Redesigning a minibinder against beta-hydroxyacyl-ACP dehydratase

The target was a beta-hydroxyacyl-ACP dehydratase from Bacteroidales, a type of enzyme used in bacterial fatty acid synthesis. Its binding site comprised an exposed strand edge, a neighboring helix and the surrounding loops.

Target sequence: MLLKDKFFQVLHEEKVSSNEAVYLCELKADCDVYAGHFPGKPVSPGVCNIEMIRECAEMLVGQDLLIDTIKQCRLTAVASPAVCPKVDVRVMVARVEGTDSYNIIASIADASTSYMEMKATLKVKE

Starting binder sequence: MEDFEFSKSEIKFYAKLLNSPGFDEYKIDKEYDPETNILYVRITFKNGKTVNLEYDYEYAPLQ

Here is the predicted structure of the unmutated complex.
């Protein structure tokens, strides 16, 4: 995994079913990305939040996954470890029958704020 | 009126996520809806794979 234990760490997994989990994640304020994004004002980059979702989806599915397409990704608020370092990453997956593909619906939120909502298709890495 | 643009590193990141070997050939389409204040951005790579993003317009440069 590219970002796990560098950008974020998983504090808790609530596995709702084989197809759905909620990961309580802490955004690591000491991640190198914040030196450039932005000096004195750490903001979690949208691309890092998307990769965090992909890595959580791999944990749920138990297979190496690549994003095949991002159908919709709504970026609804700015996430920051300096504002609220703990976020819930919710992932719901559905295997596309007869394929090695998964449709996913995911979100990143805390108790008061929704940061991201994403719909994508993932494929098992060969 | 400032153009929203991805850095080269952001485009490479999306291409890597999509396992897209032609990552240096892409098209970006943008559409702003003033009724909702949402900026829609679509990146289309040479192999036809897409990334569809929706930003609150004011925060797009911060993401």
């Amino acid at each position: 995994m590219l970002l796990k234990d560098k950008f974020f760490q998983v504090l808790h997994e609530e596995k709702v079913s084989s197809n759905e989990a909620v990961y309580l994640c802490e955004l690591k304020a000491d991640c190198d990305v914040y030196a450039g994004h932005f000096p004195g004002k750490p903001v979690s980059p949208g691309v890092c939040n998307i990769e965090m979702i992909r890595e959580c989806a791999e944990m749920l599915v138990g297979q190496d996954l690549l994003i095949d397409t991002i159908k919709q990704c709504r970026l609804t608020a700015v996430a920051s470890p300096a504002v609220c370092p703990k976020v819930d990453v919710r992932v719901m997956v559905a295997r596309v029958e007869g394929t090695d593909s998964y449709n996913i619906i995911a979100s990143i939120a805390d108790a008061s704020t929704s940061y991201m909502e994403m719909k994508a298709t993932l494929k098992v890495k060969e | 009126m400032e153009d929203f643009e991805f850095s080269k590193s952001e485009i490479k990141f999306y291409a890597k996520l999509l396992n897209s070997p032609g990552f240096d050939e892409y098209k970006i389409d943008k559409e702003y809806d003033p009724e909702t204040n949402i900026l829609y951005v679509r990146i289309t790579f040479k192999n036809g794979k897409t990334v569809n993003l929706e930003y609150d317009y004011e925060y797009a440069p911060l993401q």

The 63-residue binder paired its third strand with target residues I70 to L75, laid its first helix against target V47, I50 and I67, and placed its C-terminal end near target G46 and V78. All structures and outcomes were computed predictions, and experiments might show otherwise. Each design carried substitutions in the best binder so far, called the parent.

1. S20D changed a loop serine that had no lasting contact with the target. The design ranked lower than the parent. The aspartate found no partner either, and binder Q63 lost its hydrogen bond to the backbone of target A77, so the effect was probably indirect.

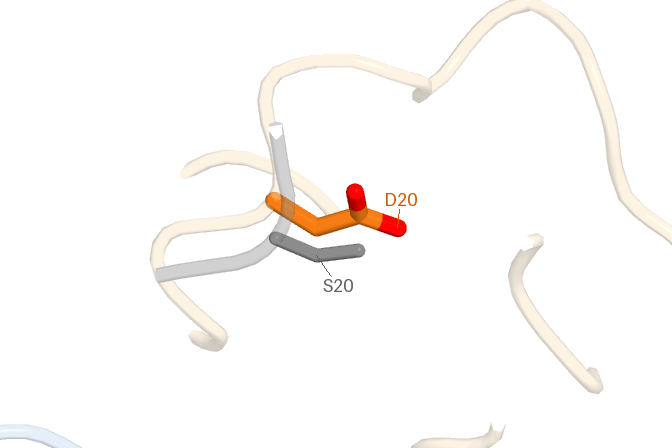
S20D is shown with the old side chain in gray and the new in orange; target residues, blue in close-ups, are too distant to appear. These views use one predicted model apiece and draw its polar contacts as dashes; the text goes by what most predictions agree on, which may be fewer bonds.

2. M1Y+L17M altered the noncontacting first residue and a helix leucine that packed against target I67 and hydrogen-bonded to its backbone. The result was a predicted loss. M17 reached target I50, E51 and I67 but lacked the backbone bond, while binder Q63 lost its bonds to target G46 and A77. Either substitution could have been responsible.

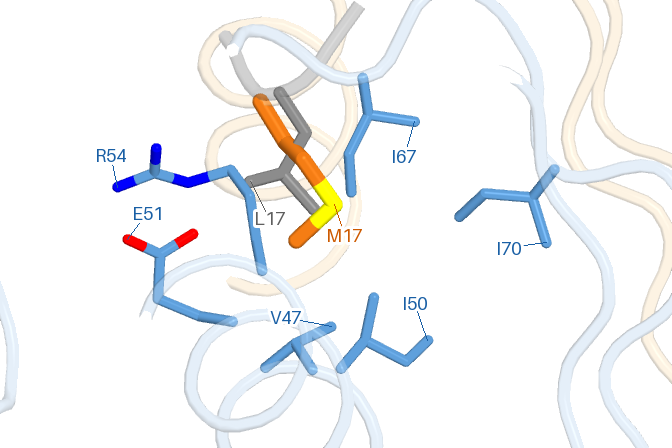
L17M is shown among target I50, E51, R54 and I67.

3. Y14W+K16E replaced a tyrosine resting on target V47 and I50 and a lysine with no regular partner, both in the first helix. This design ranked lower. W14 touched target V47 and I70, and binder L17 lost its backbone bond to target I67. The larger ring may have shifted the helix, although the charge reversal could also have contributed.

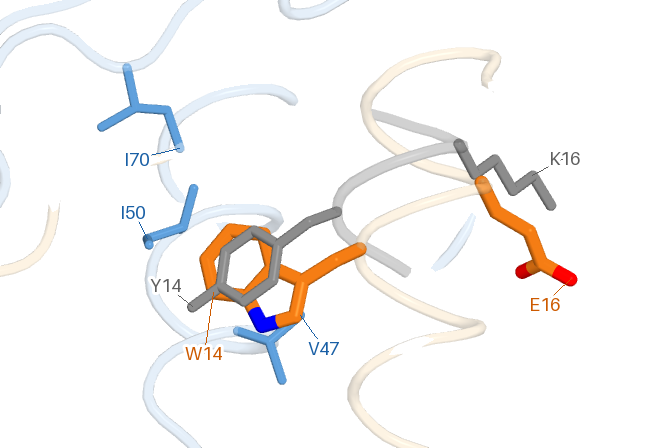
Y14W+K16E is shown with target V47, I50 and I70.

4. E10Q+N19G changed a helix glutamate that grazed target V47 and a loop asparagine lying against target L66. The design ranked higher and became the parent. Neither new residue made much contact, but binder F13 now reached target L2 and L3, and binder L17 reached target I50. Glycine's backbone freedom, or the removal of a charge, may have let the helix settle differently.

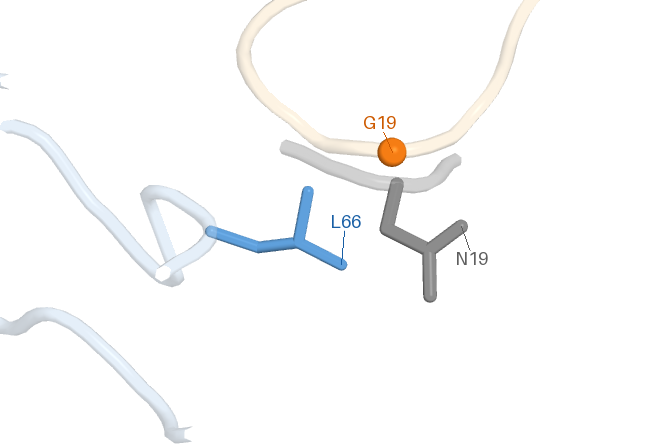
N19G is shown beside target L66.

5. N52D+E54V altered the pairing strand. Binder N52 had touched target K71 and bonded through its side chain to the backbone of target I70, while binder E54 made a hydrogen bond to target Q72 and a salt bridge to target R74. A large predicted loss followed. The backbone pairing survived, but those side-chain bonds disappeared, a likely cause: aspartate lacks the amide donor, and valine has no polar group.

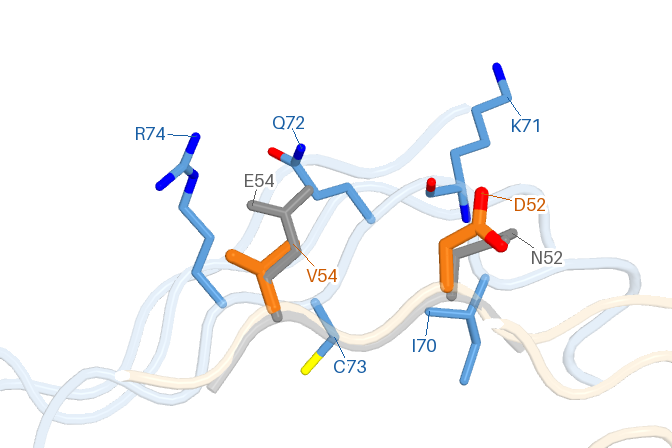
N52D+E54V is shown along target I70 to R74.

6. K16R+N52T replaced a helix lysine, by now packed against target L2, and the asparagine bonded to target I70. The pair ranked below the parent. R16 only brushed target L2, and T52 kept its backbone pairing but lost the side-chain bond and the contact with target K71. Threonine's preference for strands apparently did not offset these losses.

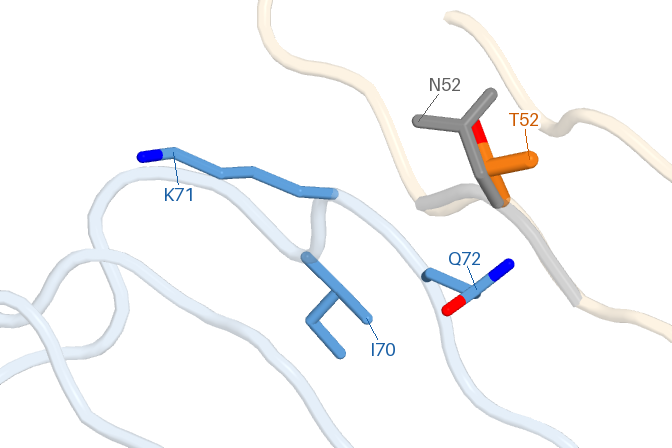
N52T is shown opposite target I70, K71 and Q72.

7. N52R changed only the asparagine that engaged target I70 and K71. It gave a predicted loss. Arginine preserved the pairing and the packing against target K71, but not the side-chain bond to the backbone of target I70. This isolated change suggested that the short amide was well placed to donate that bond.

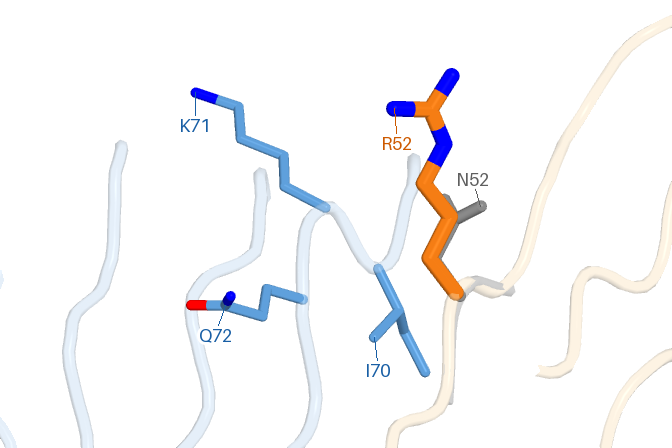
N52R is shown with target I70, K71 and Q72.

8. L62I exchanged a second-helix leucine, which lay against target V78, for its isomer. The ranking was essentially unchanged, and the parent was retained. I62 touched target F38 as well as V78, while binder Y59 left target T76. The site appeared to accept either branching pattern.

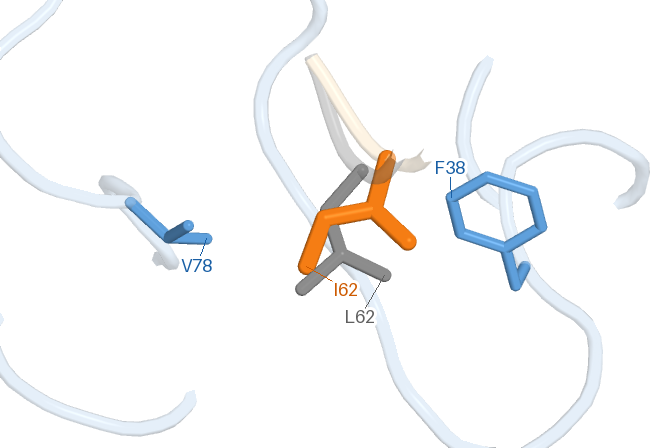
L62I is shown near target F38 and V78.

9. F13Y+D56E altered a helix phenylalanine set among target L2, L3, V47, C48 and E51, and a strand aspartate that paired with target L75 and touched target T76. The design ranked lower. E56 kept the same contacts, whereas Y13 retained only target V47. The added hydroxyl may have suited this largely nonpolar patch poorly, though it was not tested alone.

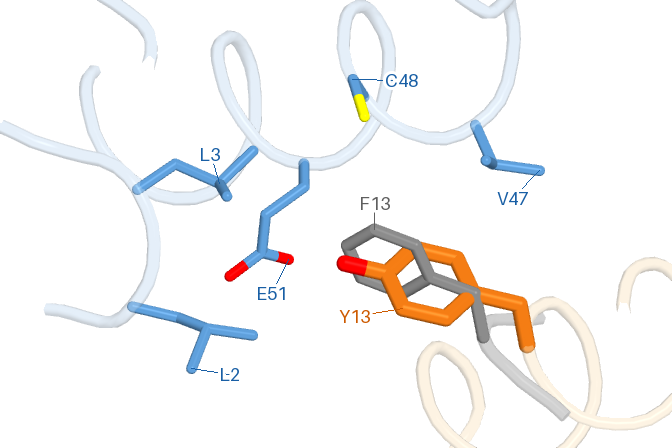
F13Y is shown among target L2, L3, V47, C48 and E51.

10. G19A+Q63E changed the loop glycine skimming target L66 and the terminal glutamine, which packed against target L75 and bonded to the backbones of target G46 and A77. The predicted loss was large. A19 had no lasting contact, and E63 kept only a bond to target G46. Extra charge may have dislodged the terminus, or alanine may have strained the loop.

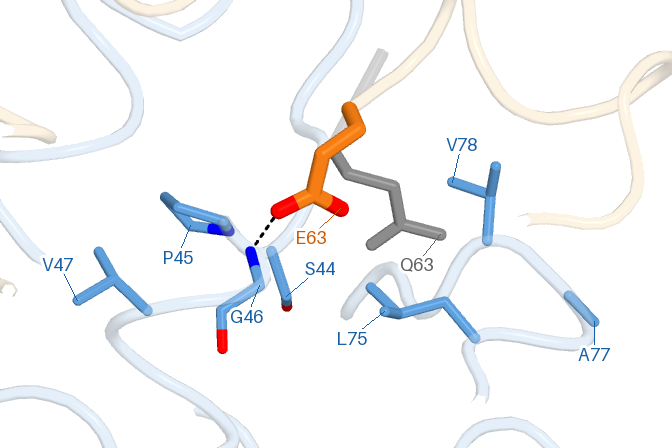
Q63E is shown with target G46, L75, A77 and their neighbors.

11. F13L+L17M replaced two helix residues: the phenylalanine contacting target L2, L3, V47, C48 and E51, and the leucine contacting target I50, E51 and I67. A predicted gain made this the new parent. L13 touched just target V47 and C48, while M17 added target R54 and kept the backbone bond to target I67. Methionine had lacked that bond in design 2, so its value probably depended on context, perhaps on the smaller neighbor at position 13.

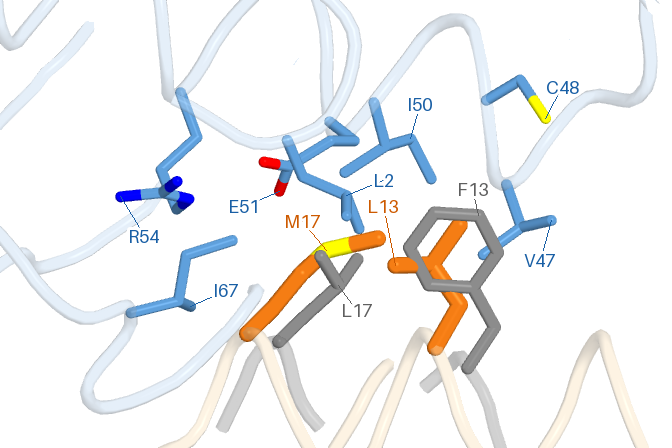
F13L+L17M is shown against target V47, C48, I50, E51, R54 and I67.

12. M17I+D56A changed the methionine spanning target I50, E51, R54 and I67, and the strand aspartate, which now formed a salt bridge with target R74. This ranked lower. I17 no longer reached target I50 or R54, and A56 kept only its backbone pairing, with binder E54 taking over the salt bridge. Shorter reach, lost charge or both could explain the result.

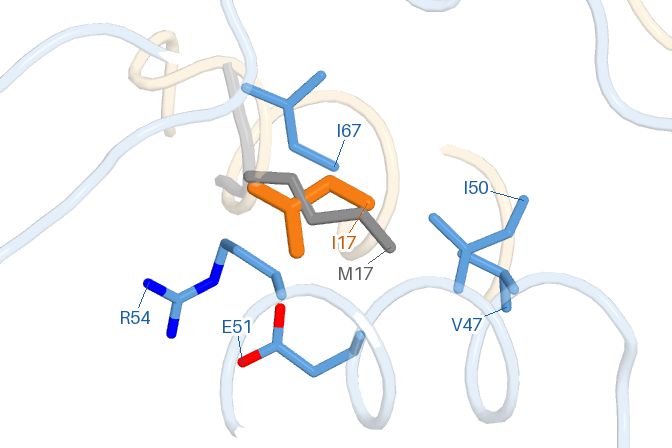
M17I is shown with target I50, E51, R54 and I67.

13. Q10W+Y14W put tryptophans one helical turn apart, where glutamine had touched target V47 and tyrosine had touched target V47 and I50. The design ranked far lower. Both rings kept those partners, but binder N52 left target K71 and binder D56 lost its salt bridge to target R74. The added bulk may have disturbed the fit of the strand.

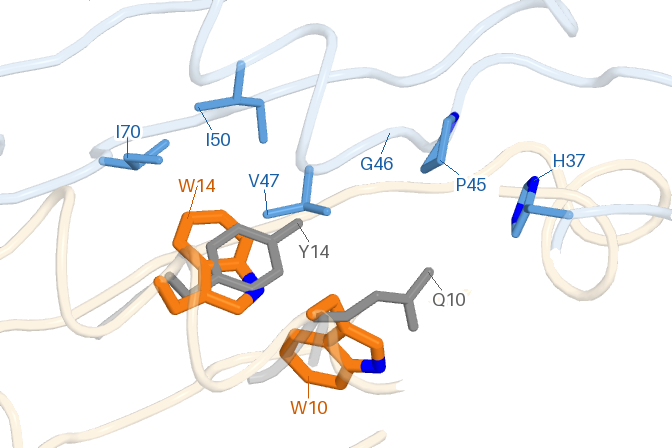
Q10W+Y14W is shown near target G46, V47, I50 and I70.

14. L53M+Y59F replaced a strand leucine packed against target C73 and L75 and a second-helix tyrosine lying along target T76 to V78. A large predicted loss resulted. Both positions kept their partners, with M53 adding target I50 and F59 adding target L75. The contacts therefore did not explain the loss.

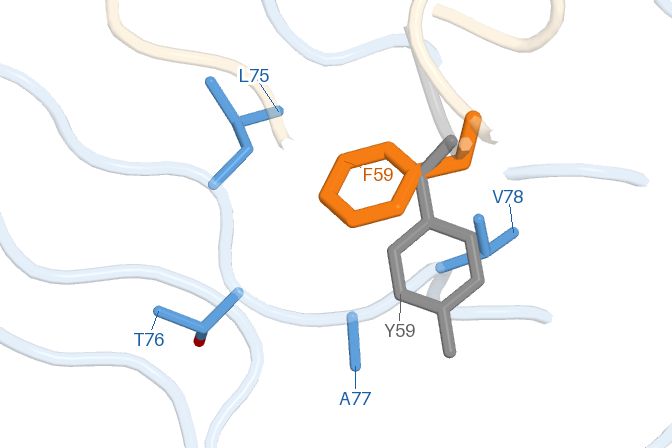
Y59F is shown along target L75 to V78.

15. N52M+E54Q altered the strand residues whose side chains bonded to the backbone of target I70 and to target Q72, respectively. The design ranked below the parent. Packing and backbone pairing persisted, but both side-chain bonds vanished. As in design 5, pairing alone seemed unable to make up for these polar contacts.

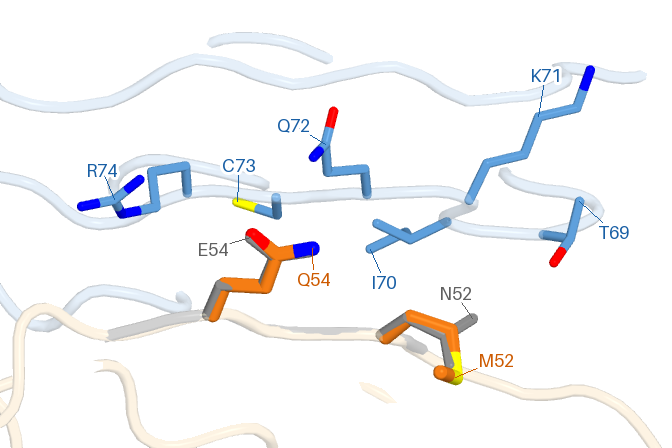
N52M+E54Q is shown opposite target T69 to R74.

16. K49L replaced a strand lysine that sat near the like charge of target K123. The outcome was a predicted loss. Leucine made only glancing contact with target D68. Lysine had formed a salt bridge with that aspartate in several earlier designs, so this charged neighborhood may have suited it despite the possible repulsion.

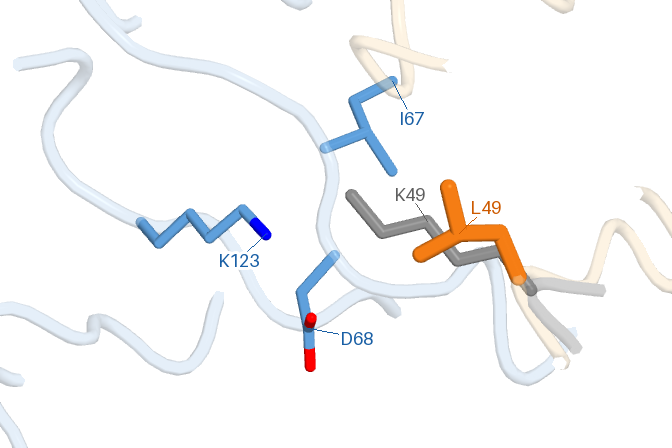
K49L is shown with target I67, D68 and K123.

17. E5K reversed the charge of a loop residue with no persistent target contact. The design ranked about level with the parent and was not carried forward. Lysine also stayed clear of the target. The salt bridge between binder D56 and target R74 disappeared, suggesting that it was not essential.

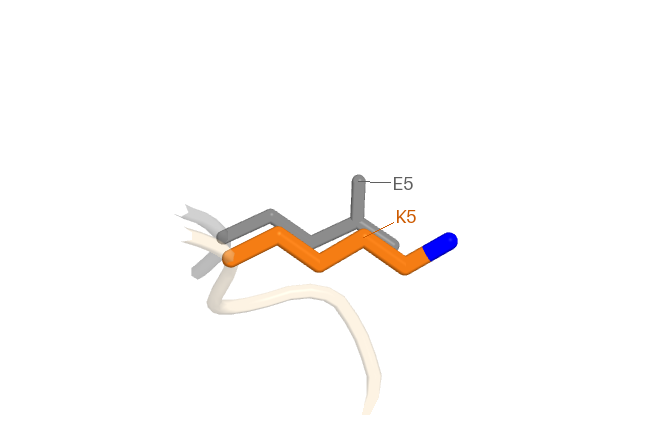
E5K is shown with no target residue near enough to draw.

18. Y14W+Q63L changed the tyrosine on target V47 and I50 and the terminal glutamine bonded to target G46 and A77. This combination ranked far lower. W14 added target I70, while L63 stayed on target L75 but traded its earlier bonds for a backbone bond to target H37. Crowding at the helix and loss of the terminal amide were both plausible causes.

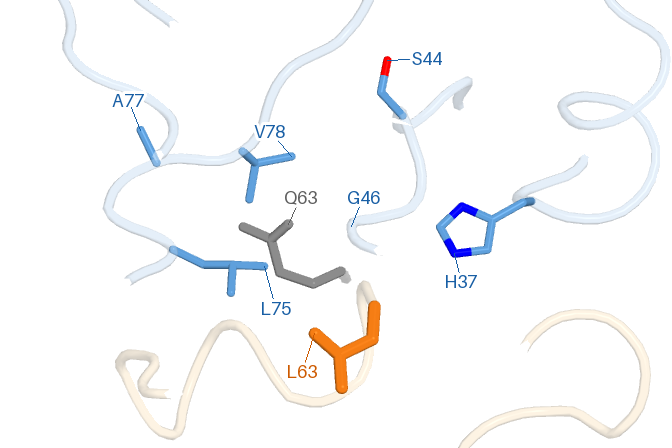
Q63L is shown among target H37, G46, L75 and A77.

19. P61F replaced a second-helix proline that lightly touched target F38. The design ranked higher and became the parent. Phenylalanine made similarly faint contact, while binder D56 gained packing against target T76. Direct contact did not account for the gain; replacing proline may have improved the local helix geometry.

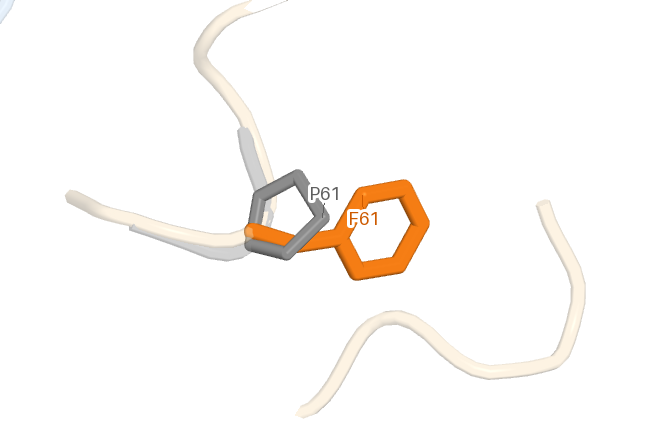
P61F is shown without target residues, none being close enough to draw.

Design 19 was the best overall. It carried E10Q+F13L+L17M+N19G+P61F, ranked far higher than the starting binder and had a confidently predicted interface.

Final binder sequence: MEDFEFSKSQIKLYAKMLGSPGFDEYKIDKEYDPETNILYVRITFKNGKTVNLEYDYEYAFLQ

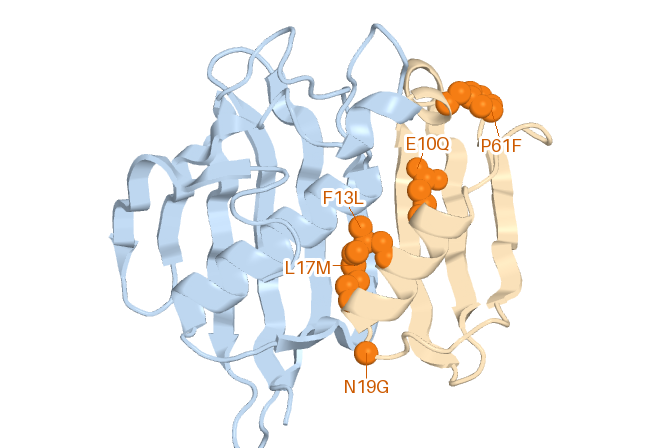
The final complex is shown with the target in pale blue, the binder in pale orange and the substituted side chains as orange spheres.

The predictions favored a binder strand, T50 to D56, paired along target T69 to L75, with side chains that reinforced the pairing. Binder N52 supplied an amide to the backbone of target I70, binder E54 offered a carboxylate to target Q72 and R74, and nonpolar binder V51, L53 and Y55 covered target I70, C73 and L75. On the first helix, the preferred combination was L13, Y14 and a long, flexible M17, facing target V47, C48, I50 and I67, together with neutral Q10 and loop G19 in the binder. At the binder's far end, the predictions favored phenylalanine over proline at position 61, leucine or isoleucine at 62, and glutamine at 63 against target G46 and A77.

The changes to avoid in the binder were replacement of N52 and leucine at position 49, along with aspartate at 20. Tryptophan at 14, replacement of E54 or Q63, and L53M+Y59F also accompanied predicted losses, although each was seen only in double substitutions. Additional contacts alone did not ensure a higher rank; the favored designs combined moderately sized nonpolar side chains on the first helix with intact hydrogen bonds along the strand and at the terminus.